Side-chain replacements in a minibinder against NADH-quinone oxidoreductase subunit E

The surface of NADH-quinone oxidoreductase subunit E covered by the binder was a broad patch of helices and loops, with aromatic and aliphatic side chains lying among polar and charged ones. The binder, a helical protein of 68 residues, met it mainly with its first two helices and the neighbouring loops. All structures and effects on binding described here were computed, and should be read as plausible estimates rather than measurements.

Target sequence: MTQPPGQPVFIRLGPPPDEPNQFVVEGAPRSYPPDVLARLEVDAKEIIGRYPDRRSALLPLLHLVQGEDSYLTPAGLRFCADQLGLTGAEVSAVASFYTMYRRRPTGEYLVGVCTNTLCAVMGGDAIFDRLKEHLGVGHDETTSDGVVTLQHIECNAACDYAPVVMVNWEFFDNQTPESARELVDSLRSDTPKAPTRGAPLCGFRQTSRILAGLPDQRPDEGQGGPGAPTLAGLQVARKNDMQAPPTPGADE

Starting binder sequence: GNDFDDFDPDDPEDEFLAELMLDYIRYVFNGGNPEPEDFDEILYLIYKYYMMNPSDELKEFIYDYLFN

Folding the sequences together gives this model.
Amino acid sequence: MTQPPGQPVFIRLGPPPDEPNQFVVEGAPRSYPPDVLARLEVDAKEIIGRYPDRRSALLPLLHLVQGEDSYLTPAGLRFCADQLGLTGAEVSAVASFYTMYRRRPTGEYLVGVCTNTLCAVMGGDAIFDRLKEHLGVGHDETTSDGVVTLQHIECNAACDYAPVVMVNWEFFDNQTPESARELVDSLRSDTPKAPTRGAPLCGFRQTSRILAGLPDQRPDEGQGGPGAPTLAGLQVARKNDMQAPPTPGADE
Amino acid sequence: GNDFDDFDPDDPEDEFLAELMLDYIRYVFNGGNPEPEDFDEILYLIYKYYMMNPSDELKEFIYDYLFN
């Protein structure tokens, strides 16, 4: 059997190596195989077609290639530059400004512990230390089963929600070291916990495709029948403090 | 990274960054003609960006979009 085109992104799995090992960074794709490129070009055409100026599609295209590779690779950045008629430097500058774009391979769930000053004072550092010990990995490292990538983040949590733990940009508020441990254990089980605010969880690559504006077409994720994770998450957000703006022209 | 506090909307490069974010939010759903069920998703997309990319300008945009 030949390997499918578009080889999976290489991720260094497991605890930190005893010695420097650069395979996680080395071997990052610099170009796409033809079948991957063809698929990305179809998706890119649909995305770009939504915008009145093609250059305005850079943010969603960065999410598209992140969904393909689990992070922004040289191949992904070059693809975006070529699709939009931008330089590599222009694309890289935008990618560096927005913190949702990853520069290292990401597992199925990106778990971010907010250690911003407020969250740190409220217990975020203790949460991060507990998760490092529990998972056996450090910052920007992935568990050996490929499921959890741990990081600390700087988020804009209000003090009522601090300390915050993020999973694939869905937010878990008022976390403790114990609740965060229970959360990450749930990610490695059949029943991931539902976010305090946000949509039911899905994998990092699919989350990135949804952020690019592509339909959520994952098989049933164990949350019930098929549904729009964004709609479910917004219902939770409404219940917990958030309101959608009124539909234009609709009765309230 | 840690330079979000230094965002300057009068700097042409920072203005371009803001325009990219605004256009993304405006057009990602159905080319700027969103269906009624997409409005909750737009709100939540803005919220995600606020949580992960805090700046006074983004905060004002989110507040104005949500409440004005």

Each design was made from, and compared with, the best one up to that point, called the working design.

The first design had tyrosine in place of Asp23, in helix 1, and was predicted to bind far more weakly than the starting binder. Asp23 had rested against target Ser56 and formed a hydrogen bond with it, whereas the variant could not be placed reliably on the target. A bulky ring probably did not fit where the short carboxylate had met the serine.

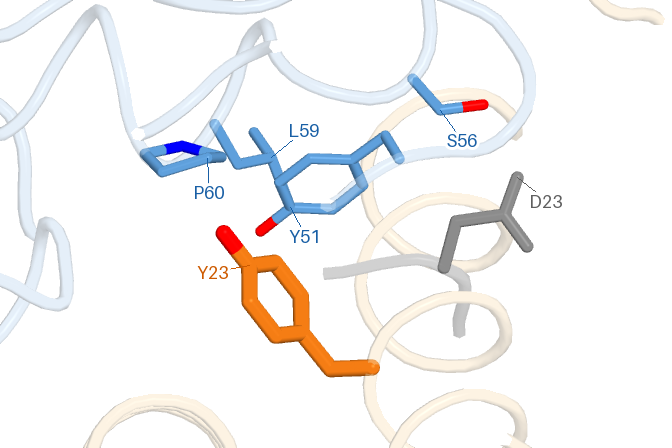
Tyrosine in place of Asp23, overlaid on the earlier pose near target Tyr51, Ser56, Leu59 and Pro60, with the old side chain gray, the new one orange and target residues blue. The close-ups each come from a single predicted structure, whose polar contacts are dashed; the text follows the consensus of the predictions, so the two can differ.

With glutamine in place of Pro36 and tyrosine in place of Asn53, the binder's predicted grip tightened. Position 36, in helix 2, made no lasting contact in either form. In the loop after that helix, Asn53 had touched only target Tyr98, while Tyr53 also lay against Met100 and hydrogen-bonded to the target backbone at Thr99 and Met100. The longer reach of tyrosine may explain the gain, although an effect of Gln36 on the helix could not be excluded. Both replacements were carried forward.

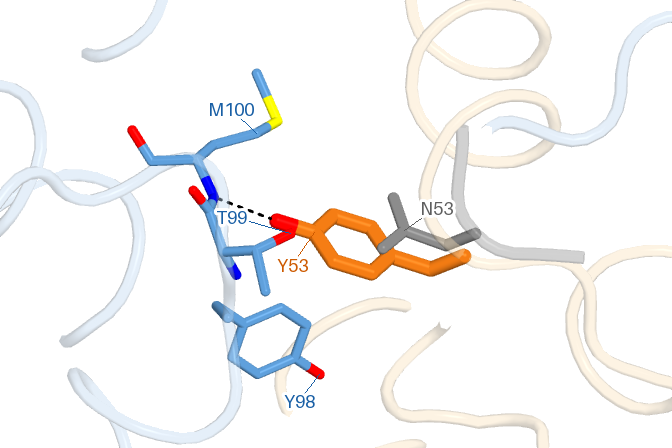
Tyrosine in place of Asn53 beside target Tyr98, Thr99 and Met100, with the old binder overlaid on the new pose.

When introduced into helix 2, arginine in place of Tyr47 impaired predicted binding. The tyrosine had contacted target Phe171, Arg197 and Val236, with a hydrogen bond to Arg197. Arginine still reached Phe171 but brought its positive charge close to Arg197, which was probably unfavorable in this arrangement. The binder shifted, and its Tyr50 lost a hydrogen bond to target Asn156.

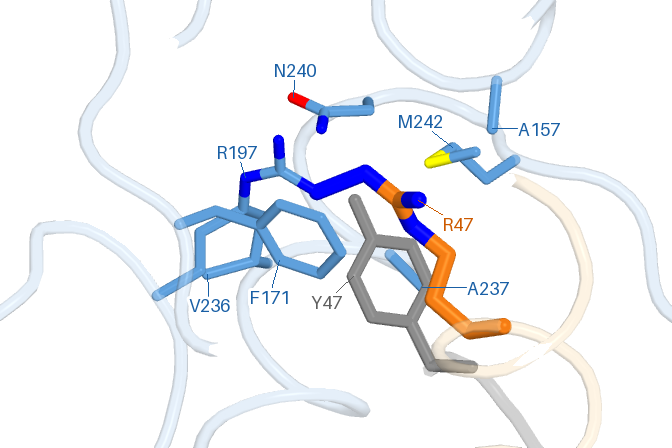
Arginine in place of Tyr47, with target residues including Phe171, Arg197 and Val236.

Isoleucine in place of Tyr24 sent predicted binding far below that of the working design. From helix 1, Tyr24 had covered target Leu59, Pro60 and His63 and hydrogen-bonded to the backbone of target Leu211. No dependable arrangement of the complex emerged with isoleucine, suggesting that a short, branched side chain could not fill the space of the ring.

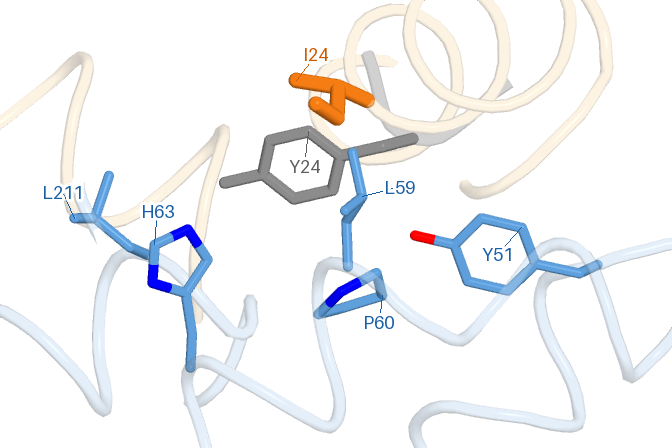
Isoleucine in place of Tyr24, overlaid on the earlier pose near target Leu59, Pro60, His63 and Leu211.

Bearing tyrosine in place of Asp23 and tryptophan in place of Asp64, the binder was expected to bind far less strongly. Its position on the target was again uncertain. Asp64, in helix 3, had made no regular contact, and the replacement facing target Ser56 had already caused a similar loss alone. Tryptophan evidently did not compensate.

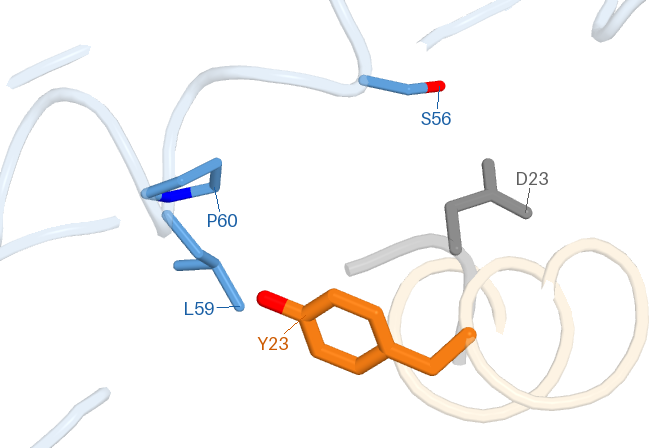
Tyrosine in place of Asp23 in the double variant, overlaid on the earlier pose near target Ser56, Leu59 and Pro60.

When asparagine was introduced in place of Asp5 and leucine in place of Phe16, the modelled complex was weaker. Position 5, in the opening loop, had no stable contact before or after. Phe16, in helix 1, had only grazed target Val94, and leucine lost that contact as the binder moved. These small changes did not clearly explain the result.

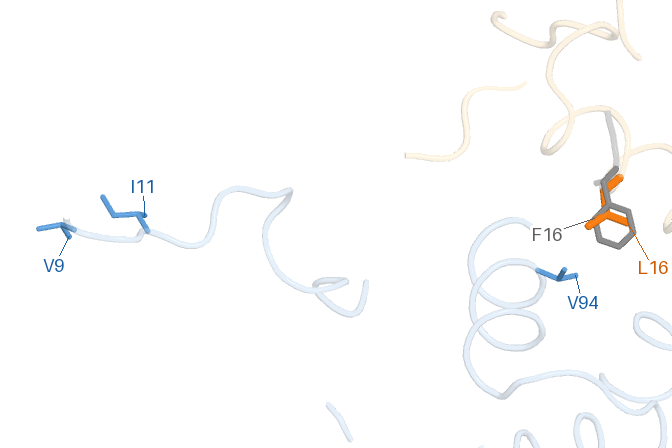
Leucine in place of Phe16, with target Val9, Ile11 and Val94.

A design with tyrosine in place of both Leu17 and Val28 was predicted to bind about as strongly as the working design. Both positions lay in helix 1. Tyr17 retained the contacts with target Val94 and Phe97 and added packing against Tyr98, while Tyr28 reached target Leu211 and Gly213 and hydrogen-bonded to the backbone of Ile210. Losses elsewhere, including that between binder Tyr44 and target Pro229, may have offset these additions. Neither replacement was kept.

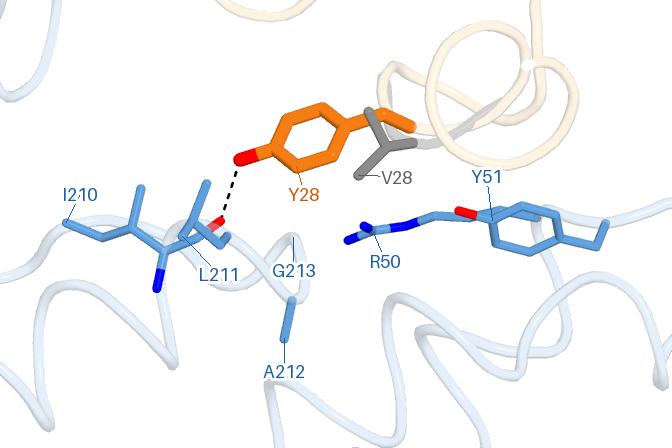
Tyrosine in place of Val28, with target residues including Arg50, Ile210, Leu211 and Gly213.

With glutamate in place of Tyr49, in helix 2, the computed grip loosened greatly. Tyr49 had hydrogen-bonded to target His63 and leaned on Met100, whereas glutamate merely brushed the methionine. The binder moved, breaking the salt bridge from its Lys48 to target Glu170 and its hydrogen bonds to target Arg197 and Asn156. A carboxylate was probably costly to shield from water at a site that had held an aromatic ring.

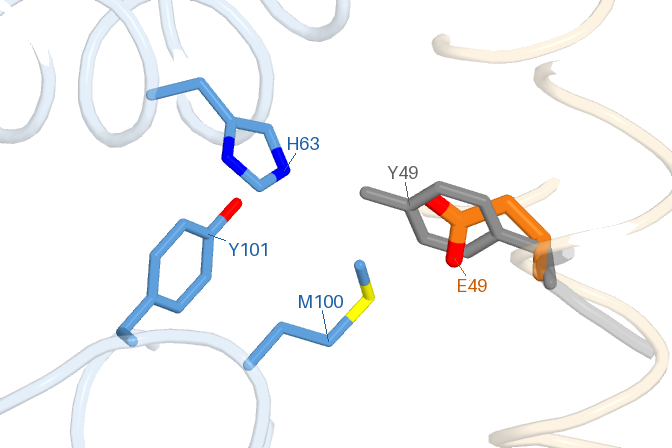
Glutamate in place of Tyr49, with target His63, Met100 and Tyr101.

Introduced together, alanine in place of Arg26 and lysine in place of Leu45 severely impaired predicted binding. Position 26, in helix 1, had no persistent contact in either form, and position 45, in helix 2, lost only a marginal one with target Leu211. The pose changed, but the direct contacts did not account for so large a loss. A charge at a formerly hydrophobic position may have disturbed the binder's own packing.

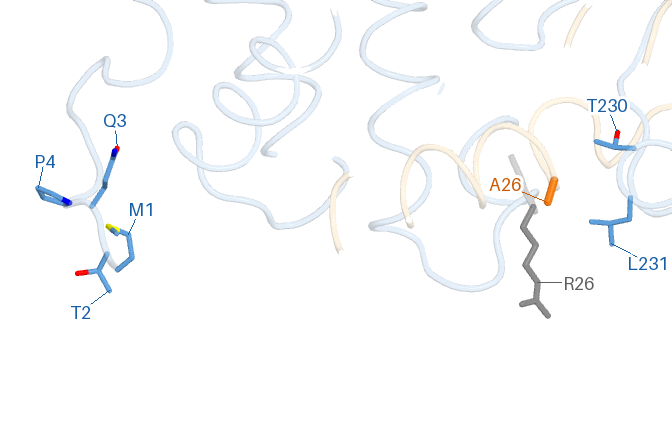
Alanine in place of Arg26, with target Met1 to Pro4, Thr230 and Leu231.

Valine in place of both Phe4 and Arg26 brought computed binding sharply down. From the opening loop, Phe4 had lain against target Phe97, an aromatic pairing that the smaller valine did not replace. Position 26 still made no lasting contact, and binder Tyr50 parted from target Asn156 as the pose changed. Loss of the ring was a plausible cause, but both designs lacking Arg26 had fared badly, so a structural role for the arginine remained possible.

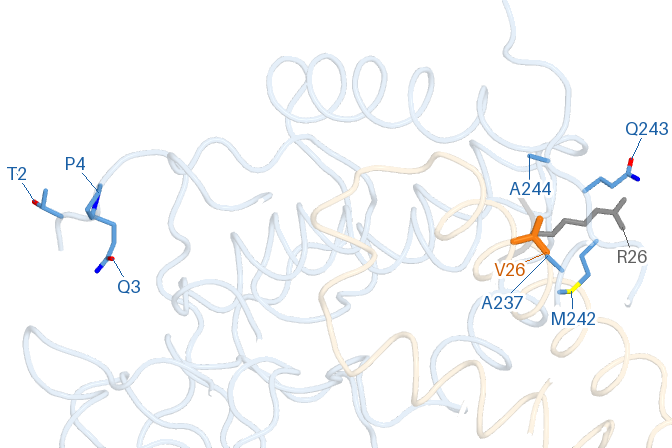
Valine in place of Arg26, with target Thr2 to Pro4, Ala237 and Met242 to Ala244.

Bearing valine in place of Tyr44, the binder was predicted to hold the target less strongly. This helix 2 tyrosine had contacted target Glu170, Pro229 and Gly233, with hydrogen bonds to Glu170 and the backbone of Arg197. Valine kept none of these, and the binder shifted. It was probably too short to span the gap, and its branched shape is also less suited to a helix.

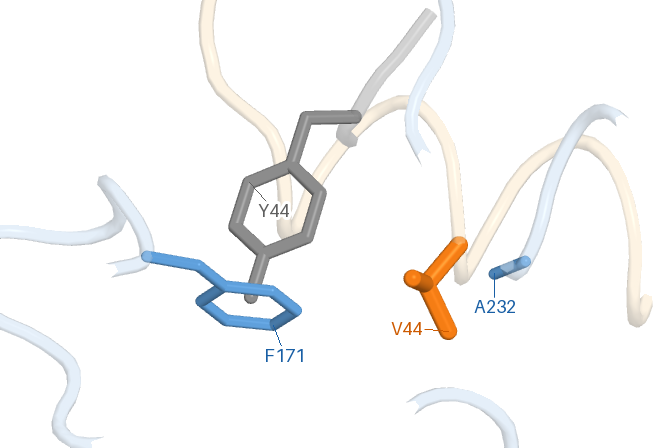
Valine in place of Tyr44 near target Phe171 and Ala232, with the old binder overlaid on the new pose.

When leucine was put in place of Met21 and methionine in place of Tyr47, the predicted complex was weaker. Leu21, in helix 1, preserved the contact with target Tyr98 and added one with Leu59. Met47 lost all of the tyrosine's interactions with target Phe171, Arg197 and Val236. That made position 47 the likelier cause, although neither replacement was examined alone.

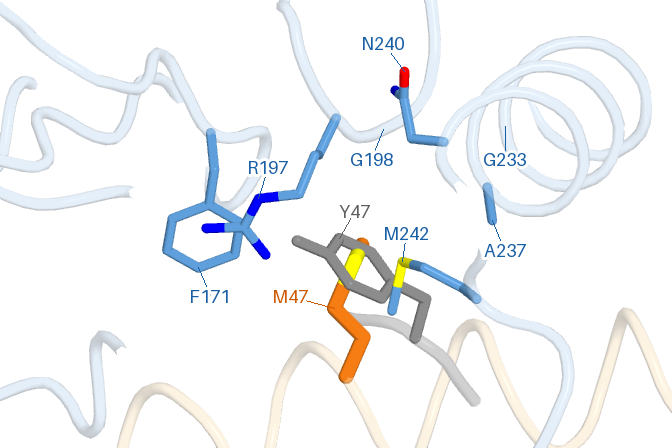
Methionine in place of Tyr47, with target residues including Phe171, Arg197 and Met242.

A design with arginine in place of Tyr47 and phenylalanine in place of Tyr50 was predicted to bind more strongly than the working design. At the end of helix 2, Tyr50 had hydrogen-bonded to target Asn156 and touched Met242. Phe50, lacking the hydroxyl, instead sat among target Leu59, Tyr98 and Met100 in an altered pose. Arg47 now formed a salt bridge with target Asp160 and lay against Ala157, hydrogen-bonding to its backbone, while binder Tyr44 lost its hydrogen bond to target Glu170.

Because Arg47 alone had lowered predicted binding in the same background, Phe50 made the difference between those two designs. Its nonpolar ring probably favored a pose that also gave the arginine an acidic partner. Whether it would have helped without Arg47 was not established. Both replacements were carried forward.

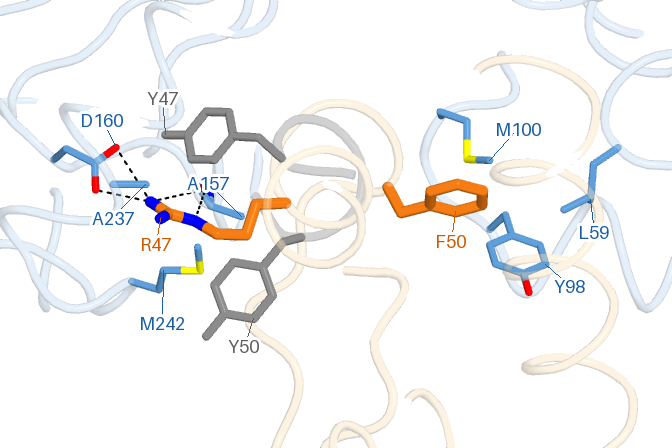
Arginine in place of Tyr47 and phenylalanine in place of Tyr50, with target residues including Leu59, Tyr98, Met100, Ala157 and Asp160.

With asparagine back in place of Tyr53, the modelled grip neither tightened nor loosened appreciably. In the new pose, Tyr53 had lain against target Cys155, Ala157 and Ala244 and hydrogen-bonded to the backbone of Cys159, whereas asparagine only skimmed target Asn156. The tyrosine apparently contributed little once it had left target Tyr98 and Met100. The working design retained Tyr53.

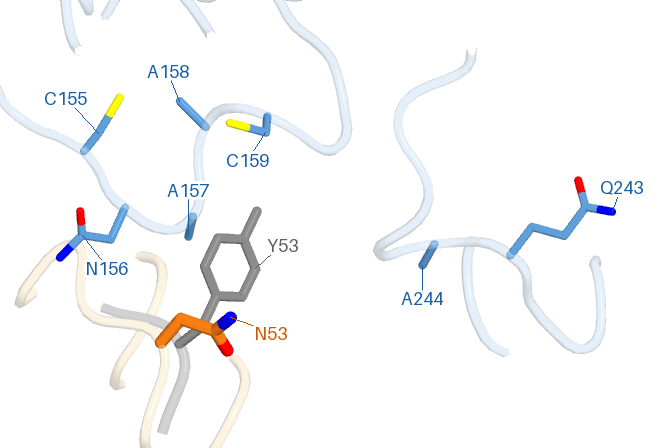
Asparagine in place of Tyr53, with target Cys155 to Cys159, Gln243 and Ala244.

When introduced into the loop after helix 1, phenylalanine in place of Asn30 improved predicted binding. Asn30 had made glancing contacts with target Gly224 and Pro226, and Phe30 had no consistent partner on the target. The pose shifted, returning binder Met21 to target Tyr98 but removing other interactions, including a salt bridge from binder Asp40 to target Arg238. The contacts left the gain unexplained, and it may have arisen indirectly through the shape of the loop. Phe30 joined the working design.

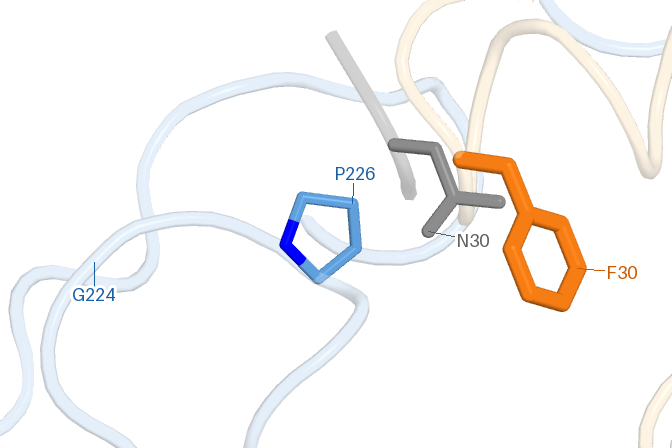
Phenylalanine in place of Asn30, with target Gly224 and Pro226.

Glutamate in place of Phe16, with tyrosine in place of Arg47, left predicted binding about level. Position 16 exchanged a hydrophobic contact with target Ile11 for a contact with Pro8 and a salt bridge with Arg55. Position 47 made the opposite exchange, giving up its salt bridge with target Asp160 and gaining contact with Phe171. The effects may have cancelled or may each have been small, and neither replacement was kept.

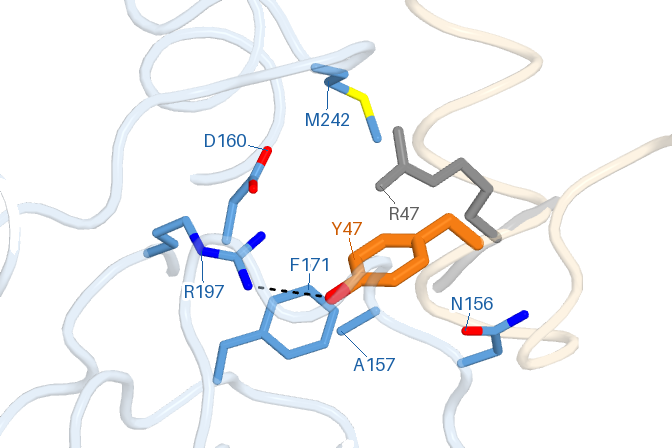
Tyrosine in place of Arg47, with target residues including Ala157, Asp160, Phe171 and Arg197.

Bearing histidine in place of Glu13 and glutamine in place of Glu41, the binder had essentially unchanged computed affinity. In helix 1, position 13 lost only faint contacts with target Ile11, Leu13 and Gly14. In helix 2, position 41 moved from target Leu234 to Leu231 and gave up its salt bridge with target Arg238. Binder Asp40 paired with that arginine instead, suggesting that either acid could serve. The working design stayed as it was.

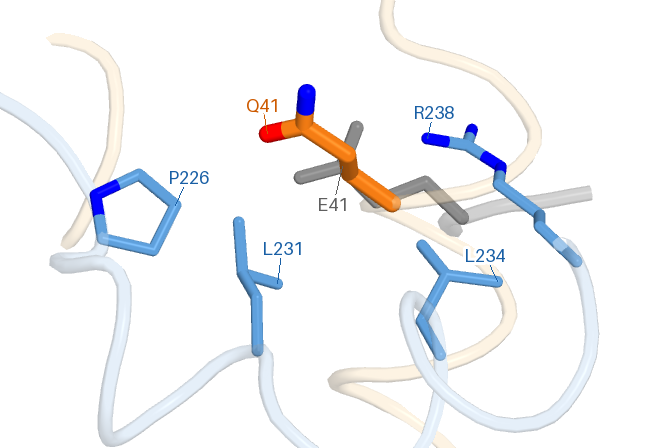
Glutamine in place of Glu41, with target Pro226, Leu231, Leu234 and Arg238.

When phenylalanine was introduced in place of Tyr24 and valine in place of Tyr27, the complex was predicted to be about as tight as before. Phe24 lost the hydrogen bond to the backbone of target Leu211, but kept the packing against Leu59, Pro60, His63 and Leu211 and added Met100. Val27, one turn along helix 1, touched target Arg50 and Tyr51 rather than Tyr51 and Pro52. Set beside the isoleucine design, although in a different background, this suggested that the ring at position 24 mattered more than its hydroxyl. Neither replacement was adopted.

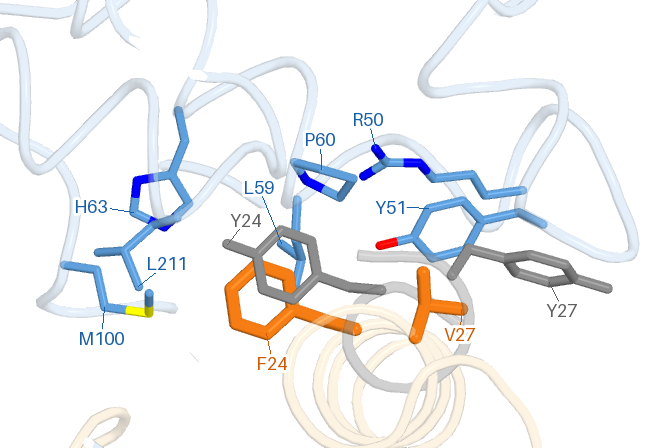
Phenylalanine in place of Tyr24 and valine in place of Tyr27, with target Arg50, Tyr51, Leu59, Pro60, His63, Met100 and Leu211.

The best design overall carried Phe30, Gln36, Arg47, Phe50 and Tyr53. It was predicted to bind far more strongly than the starting binder, and its interface was modelled with confidence.

Final binder sequence: GNDFDDFDPDDPEDEFLAELMLDYIRYVFFGGNPEQEDFDEILYLIRKYFMMYPSDELKEFIYDYLFN

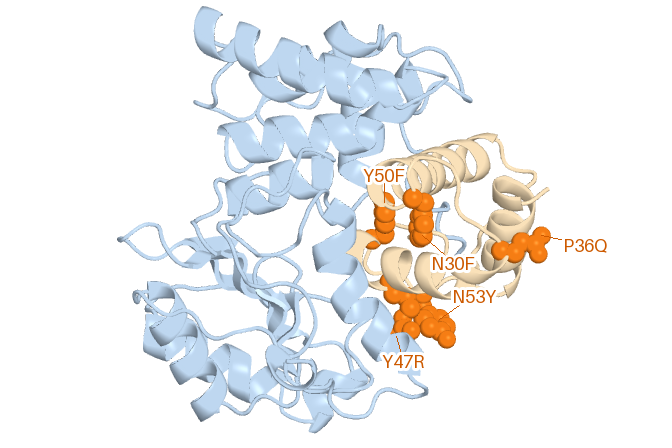
The whole final complex, with the target pale blue, the binder pale orange and the side chains that differ from the start as orange spheres.

Taken together, the predictions favored a binder that covered target Leu59, Pro60, Phe97, Tyr98 and Met100 with nonpolar side chains. The clearest preferences were for an aromatic ring at binder position 24 and for phenylalanine at 50 alongside Arg47, with binder Phe4, Leu17, Leu20 and Met21 completing the patch. They also favored the short aspartate at 23 against target Ser56, and tyrosines at 44 and 49, which in the final pose lay against target Leu234 and Ala237 and against target Trp169 and Leu211, respectively. Phenylalanine at 30 was favored without a direct contact, while tyrosine at 53 appeared dispensable after the pose changed.

Around this patch, the favored design paired binder Arg47 with target Asp160, binder Lys48 with target Glu170, and binder Glu41 with target Arg238, although the pairs at 47 and 41 could be traded for other contacts. The predictions disfavored a bulky ring at 23, short branched side chains at 24 or 44, an acid at 49, and arginine at 47 when it faced target Arg197. Designs that removed binder Phe4 or Arg26, or put lysine at 45, were also strongly disfavored, but those replacements were examined only in pairs.